# Editing a nanobody against a Roseibium DUF6455 family protein

The target is a DUF6455 family protein from Roseibium: MNWMNRLNHRAELMGRMLETIGVNTHDLEGHIPGEELNAAAARCEDCSHAGECRTWLEQNACGSSVPMEACPNHDLFVTWSNKPPKSTS

The starting nanobody, numbered sequentially along its chain: QVQLVESGGGLVQPGGSLRLSCAASRSILRYAVLGWYRQAPGKERESVASHLGDDRSYYADSVKGRFTISRDNAKNTVYLQMNSLKPEDTAVYYCTTNDIIHGEESWGQGTQVTVSS

Predicted starting complex, target first:
Amino acid sequence: MNWMNRLNHRAELMGRMLETIGVNTHDLEGHIPGEELNAAAARCEDCSHAGECRTWLEQNACGSSVPMEACPNHDLFVTWSNKPPKSTS
Amino acid sequence: QVQLVESGGGLVQPGGSLRLSCAASRSILRYAVLGWYRQAPGKERESVASHLGDDRSYYADSVKGRFTISRDNAKNTVYLQMNSLKPEDTAVYYCTTNDIIHGEESWGQGTQVTVSS
């Protein structure tokens, strides 16, 4: 069983989703509570919509203001996208 | 590009312990899927342990209760504590990261663990 490959694939989808909705991935470092990251990883690992997610990401490669509706992290990622994106000038 | 450097392998008797270390070249361990694979001679590479986030750890059934994956964010280092070692644990152990931020998978060069009487 390739459960680690599943984890790696789900992490990739999560990163692509964040990028697509405009969450600055560099701002994630140090700005996201560990418990939120753990919850997001758990939801993505358990998600039954990975194929739909991949298709949605391809269809929204130019960007989107919100995540895929079926994404189990939809509300959380909207919250992350509303955090101040940078503290630098 | 993350560089991974493994250490801590060696020869140990059955029932012994080893701790493997994997030092990363930059600070990404909090936002990466961390993993250990192993490959014994003549066998396919297999997943051993994985860690995501602050405290989510996953293990192959064959090592549950004996191996513990952990990390030290200040040192950018992943550990695999291996207790109650058995001859079946003999393999080259590889450290991996899959960086959520950059979507990049990185592998170490491997460290040999030999469990023999």

All structures here are predicted, and every verdict on binding is computed from them rather than measured.

1. Is the D54S, Y58V variant a weaker or stronger partner for the target? Weaker, the prediction suggests. Both edits lie in the binder's CDR2 loop. Neither this variant nor the starting design can be placed reliably on the target, so contacts cannot explain the loss. The starting design remains the baseline, the best design so far.

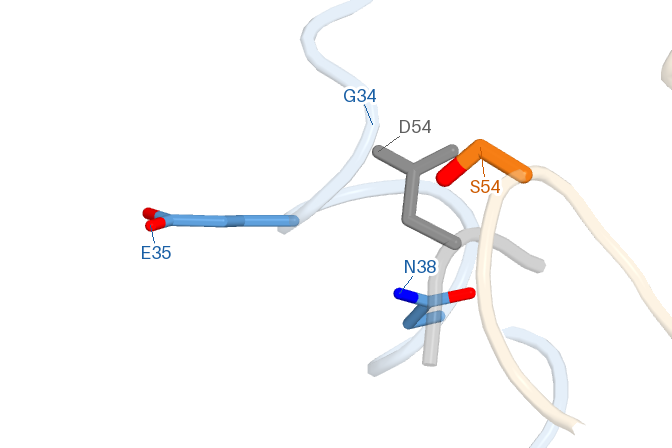
D54S near target Gly34, Glu35 and Asn38, with the old side chain gray, the new one orange and target residues blue. Throughout, dashed lines are the polar contacts of just the one model drawn; the text follows the consensus of the predictions, so the two can differ.

2. What is the net effect on binding when the baseline takes I100F? A predicted gain. The binder now settles into a definite pose, with Phe100 in CDR3 against target Arg10, Ala11, Met14 and Ala41 and its backbone hydrogen-bonded to that of target Gly15. The broad ring probably covers this largely nonpolar patch well. I100F is carried forward.

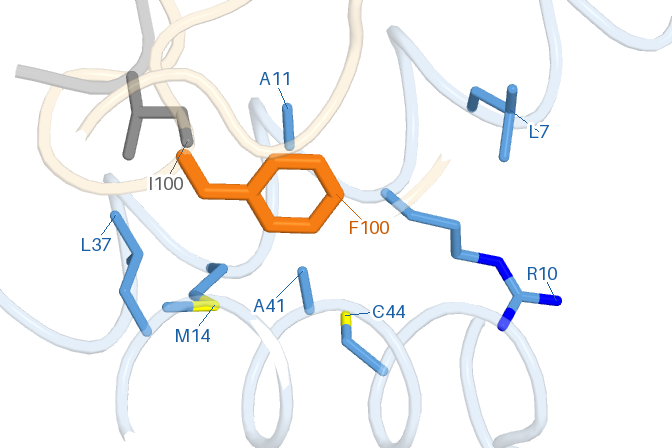
I100F among target Arg10, Ala11, Met14 and Ala41.

3. Is L52F positive, negative or null for predicted affinity? Null, most likely. In CDR2, Leu52 rests on target Ala41 and Glu45, whereas Phe52 rests on target Leu7 and Ala41. The ring seems to trade one contact for another of similar worth, and the baseline keeps leucine.

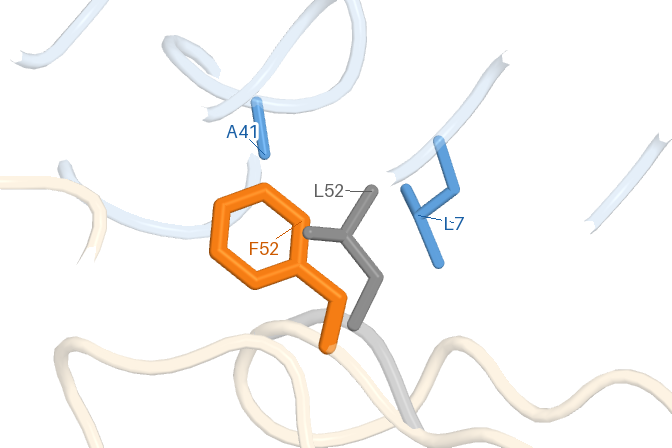
L52F beside target Leu7 and Ala41, with the old binder laid onto the new pose.

4. Would R26K, G35K and F100T together help or hurt the interaction? Hurt, and badly, by prediction. In CDR1, Arg26 has no stable contact and Gly35 only grazes target Met4, while binder Phe100 is well engaged. The variant has no reliable pose. Losing the ring is a plausible cause, but so is crowding from binder Lys35. The baseline stands.

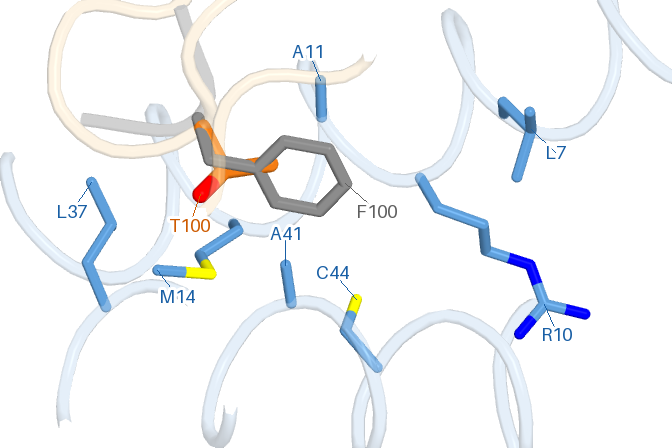
F100T near target Ala11, Met14 and Ala41, with the variant laid onto the earlier pose.

5. Does the V33N, G53I variant make a weaker or stronger partner? Much stronger, as modelled. In CDR1, Val33 leans on target Leu7, whereas Asn33 hydrogen-bonds to target Asn8 and Glu45. In CDR2, Gly53 hardly reaches target Asn38, whereas Ile53 covers target Leu37 and Ala41. Binder Tyr37 and His102 also gain hydrogen bonds to target Asn5 and Glu29, respectively. An amide meets polar partners and a hydrocarbon meets nonpolar ones, so either edit could contribute. Both join the baseline.

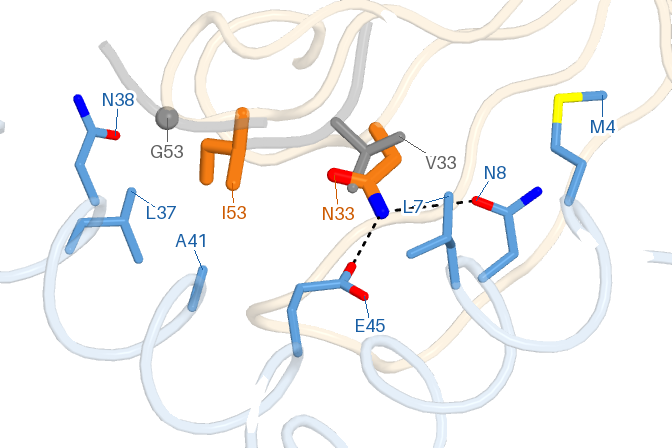
V33N and G53I with target Leu7, Asn8, Leu37, Ala41 and Glu45.

6. What does N98F do to binding overall? It brings a large predicted loss. Asn98 in CDR3 touches target Asn8, and Phe98 extends to target Ala11 and Glu12 as well. Binder Arg26 even gains a salt bridge with target Glu29. More contact need not be better: the ring may shield polar groups from water without offering them hydrogen bonds. The edit is dropped.

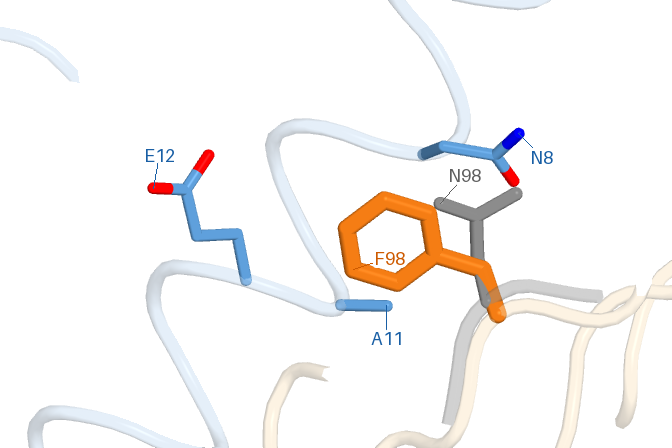
N98F beside target Asn8, Ala11 and Glu12.

7. How does N98F with H102Y rate for affinity: positive, negative or null? Negative, the prediction says. Binder Phe98 again reaches beyond target Asn8 to Ala11 and Glu12. Tyr102 in CDR3 keeps the histidine's contact with target Thr25 and hydrogen bond to Glu29, and adds packing against that glutamate. The loss is smaller than with N98F alone, hinting that tyrosine compensates in part. The baseline is unchanged.

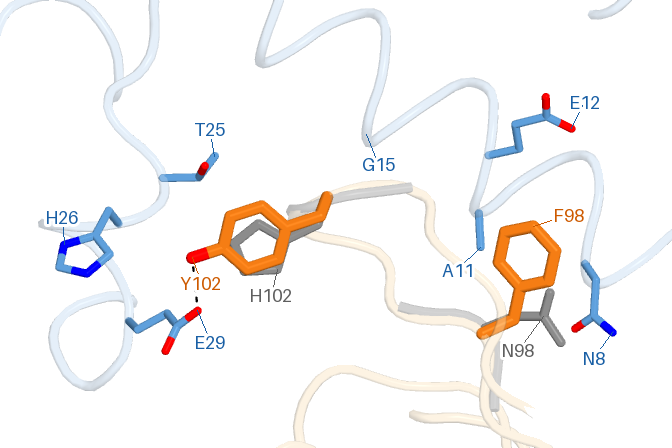
H102Y and N98F with target Asn8, Glu12, Thr25 and Glu29.

8. Would combining I53N, Y59I and F100W help or hurt? It is predicted to hurt severely. In the baseline, binder Ile53 covers target Leu37 and Ala41, binder Phe100 lies on target Ala11, Met14, Ala41 and Glu45, and Tyr59 in CDR2 brushes target Trp3. The variant cannot be placed with confidence. A polar asparagine on a nonpolar patch or an oversized tryptophan could be responsible, but the effects cannot be separated. None of the edits is kept.

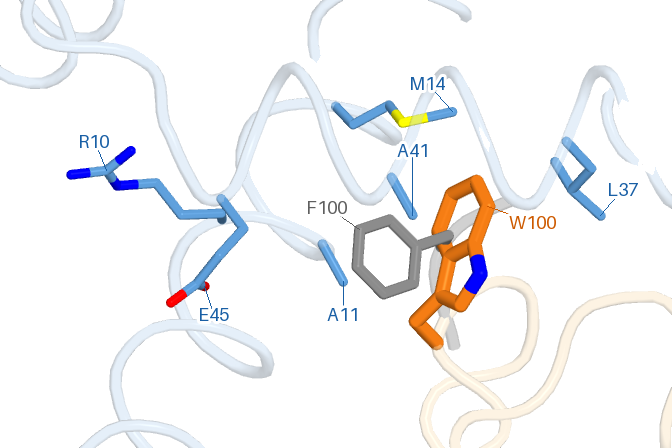
F100W among target Ala11, Met14, Ala41 and Glu45.

9. Is the D99W variant a weaker or stronger partner? Far weaker, it appears from the model. Asp99 in CDR3 only skims target Ala11, yet with tryptophan there the pose becomes uncertain. So slight a contact does not explain the result; perhaps the bulky ring disturbs the loop that presents binder Phe100. The baseline retains Asp99.

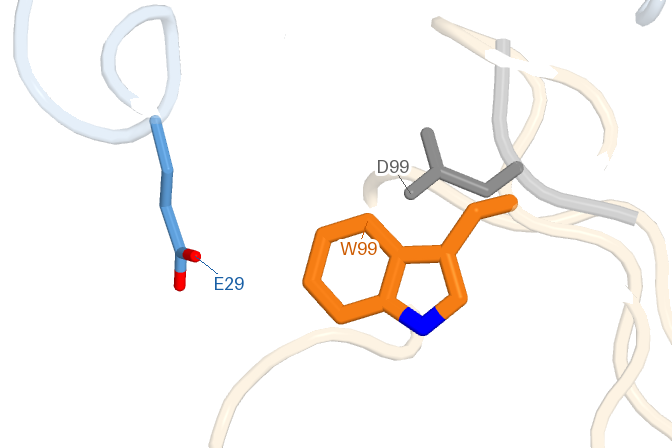
D99W shown with target Glu29.

10. What is the net effect of giving the baseline I101F? A large loss in computed binding. Ile101 in CDR3 sits against target Thr25 and Leu28. Phe101 keeps the first, leaves the second, and meets target Leu18, Glu29, Ile32, Leu37 and Trp80. These wider contacts do not account for the loss, though fitting the ring may strain the loop. Isoleucine stays.

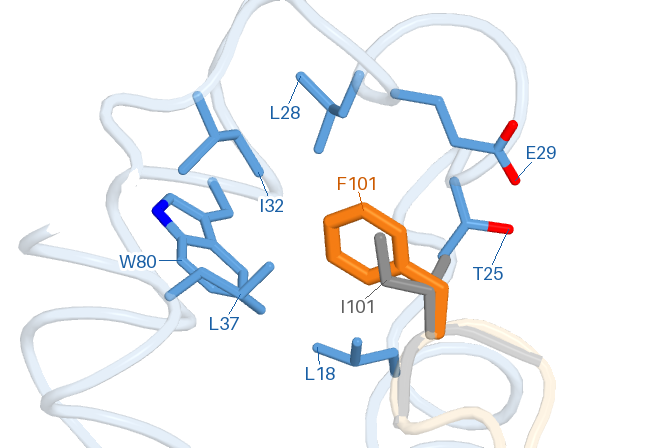
I101F among target Leu18, Thr25, Leu28, Ile32 and Trp80.

11. Taken together, are R30L, N98K and I101S positive, negative or null for affinity? Strongly negative, by prediction. Position 30 in CDR1 grazes target Leu37 either way, and binder Lys98 adds a salt bridge with target Glu12. However, binder Ser101 lacks the isoleucine's contact with target Leu28, and binder Phe100 loses its backbone bond to target Gly15 and its packing against Ala41 and Glu45. A loosened CDR3 may outweigh the new charge pair. The baseline holds.

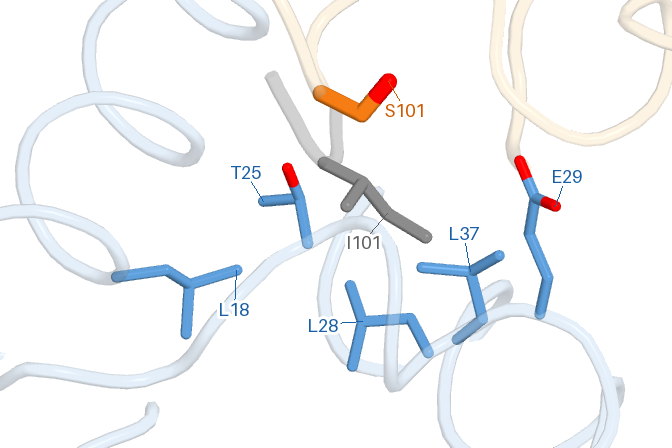
I101S near target Thr25, Leu28 and Glu29.

12. Would S50E, L52M and Y59W, all in CDR2, help or hurt the interaction? Hurt, according to the model. Packing at these sites changes little: binder position 50 stays on target Trp3 and Met4, 52 on target Leu7 and Glu45, and 59 at the edge of target Trp3. Binder Glu50 gains a hydrogen bond to target Asn8 while binder Asn33 loses its own, possibly a poor exchange. The variant is set aside.

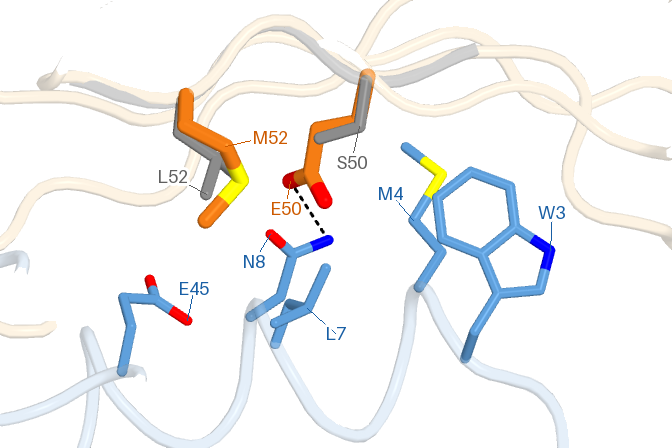
S50E and L52M with target Trp3, Met4, Leu7, Asn8 and Glu45.

13. Is the Y58V, I101F variant a weaker or stronger partner for the target? Much weaker, as predicted. Binder Tyr58 touches target Trp3 and Leu7, but valine reaches only Trp3. Binder Phe101 again gives up target Leu28, and binder Asn33, Leu52 and Ile53 lose contacts too. Since I101F alone does comparable harm, the loss cannot be pinned on Y58V. The baseline stays as it is.

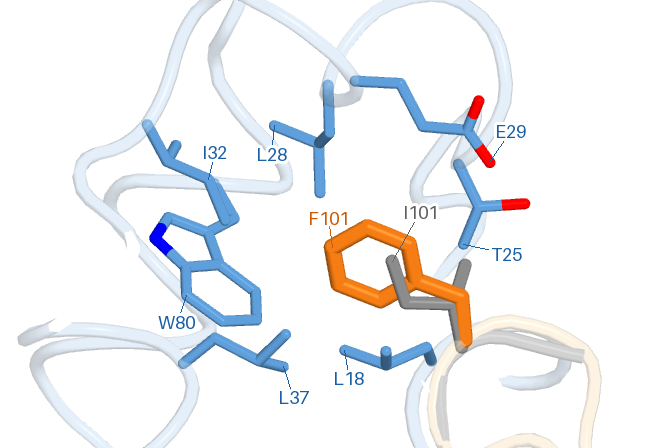
I101F with target Thr25, Leu28, Glu29, Leu37 and Trp80.

14. What is the net effect when the baseline takes D54S, Y58V and H102Y? A gain in predicted binding. Binder Asp54 scarcely meets target Asn38 and Ala42, whereas Ser54 nestles against target Ala41 and Ala42 and hydrogen-bonds to Glu45 through both backbone and side chain. Removing a negative charge near that glutamate may also help. Binder Val58 keeps only target Trp3, and binder position 102 moves from target Thr25 and Glu29 to His26. Elsewhere, binder Arg30 gains hydrogen bonds to target Gly34 and Asn38, while binder Asn33 and Phe100 lose theirs to target Glu45 and Gly15, respectively. All three edits enter the baseline. Two of them fared poorly in the starting design, so their value seems to depend on context.

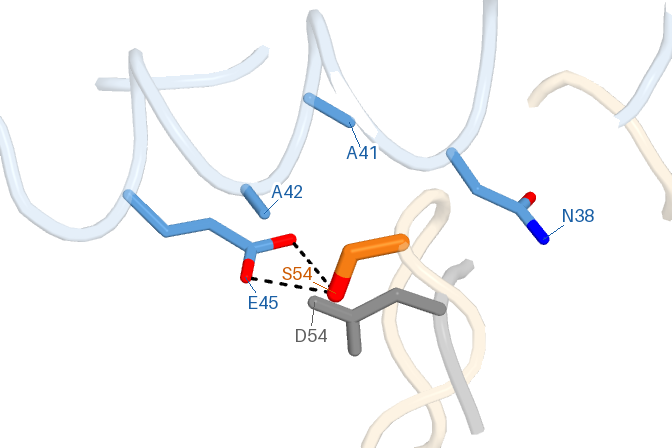
D54S beside target Asn38, Ala41, Ala42 and Glu45.

15. Does S54L rate as positive, negative or null for modelled affinity? Strongly negative, most likely. Binder Leu54 touches target Asn38 and Ala42 but makes none of the serine's hydrogen bonds to target Glu45. Binder Arg30 also loses its hold on target Gly34, Leu37 and Asn38. Either the added bulk or the missing hydroxyl could be to blame. Serine is retained.

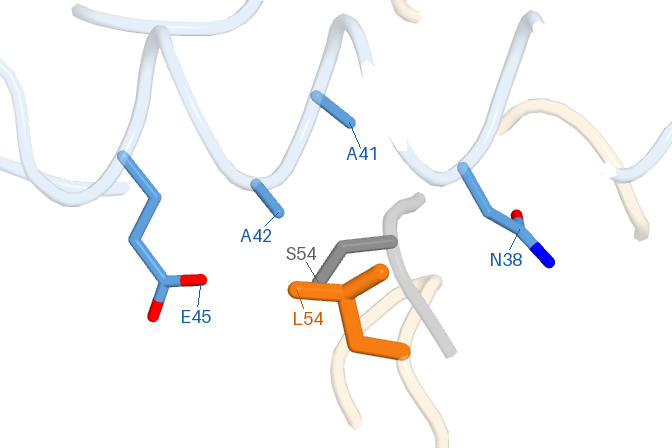
S54L beside target Asn38, Ala41, Ala42 and Glu45.

16. Would S54A help or hurt the interaction with the target? Hurt greatly, the prediction indicates. Binder Ala54 preserves the packing against target Ala41 and Ala42, but the hydrogen bonds to target Glu45 vanish, as does the salt bridge from binder Arg56 to target Asp46. With both small and large nonpolar replacements faring badly, the missing hydroxyl is the likelier shared cause. The baseline keeps Ser54.

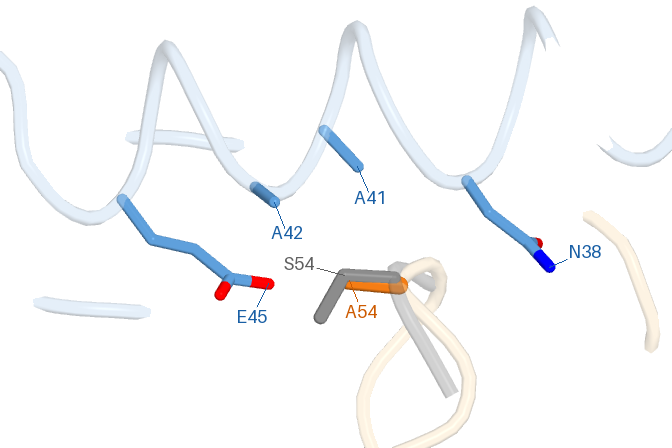
S54A beside target Asn38, Ala41, Ala42 and Glu45.

17. Is the F100L variant a weaker or stronger partner? Apparently neither, as computed. In this baseline, binder Phe100 spans target Met14, Gly15, Leu18, Thr25, Leu28 and Leu37. Leucine keeps only Met14 and Leu28 of these, which suggests that a sizeable nonpolar side chain suffices here without being aromatic. The edit is not carried forward.

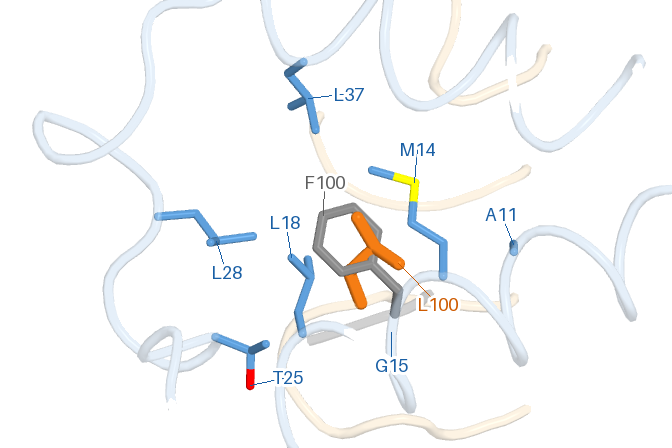
F100L among target Met14, Leu18, Leu28 and Leu37.

The best design overall carries V33N, G53I, D54S, Y58V, I100F and H102Y. Its interface is modelled with confidence, and it is predicted to bind far better than the start: QVQLVESGGGLVQPGGSLRLSCAASRSILRYANLGWYRQAPGKERESVASHLISDRSVYADSVKGRFTISRDNAKNTVYLQMNSLKPEDTAVYYCTTNDFIYGEESWGQGTQVTVSS

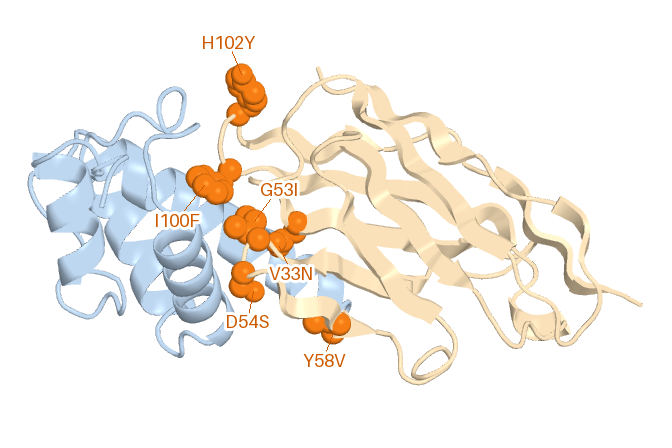
The whole final complex, with the target pale blue, the binder pale orange and side chains that differ from the start as orange spheres.

For this target, the predictions favor nonpolar side chains over the patch formed by its Met14, Leu18, Leu28, Leu37 and Ala41: phenylalanine or leucine at binder position 100, and isoleucine at 53 and 101. They also favor polar partners around that patch. The clearest case is binder Ser54 at target Glu45, supported by binder Arg56 at target Glu45 and Asp46, binder Asn33 at target Asn8, and binder Arg30 at target Asn38. Binder Tyr37, Ser47, Ser50 and Val58 complete the interface around target Trp3 and Met4.

The predictions disfavor large aromatic rings at binder positions 98, 99 and 101, even where they add contacts, and nonpolar replacements for the serine at 54.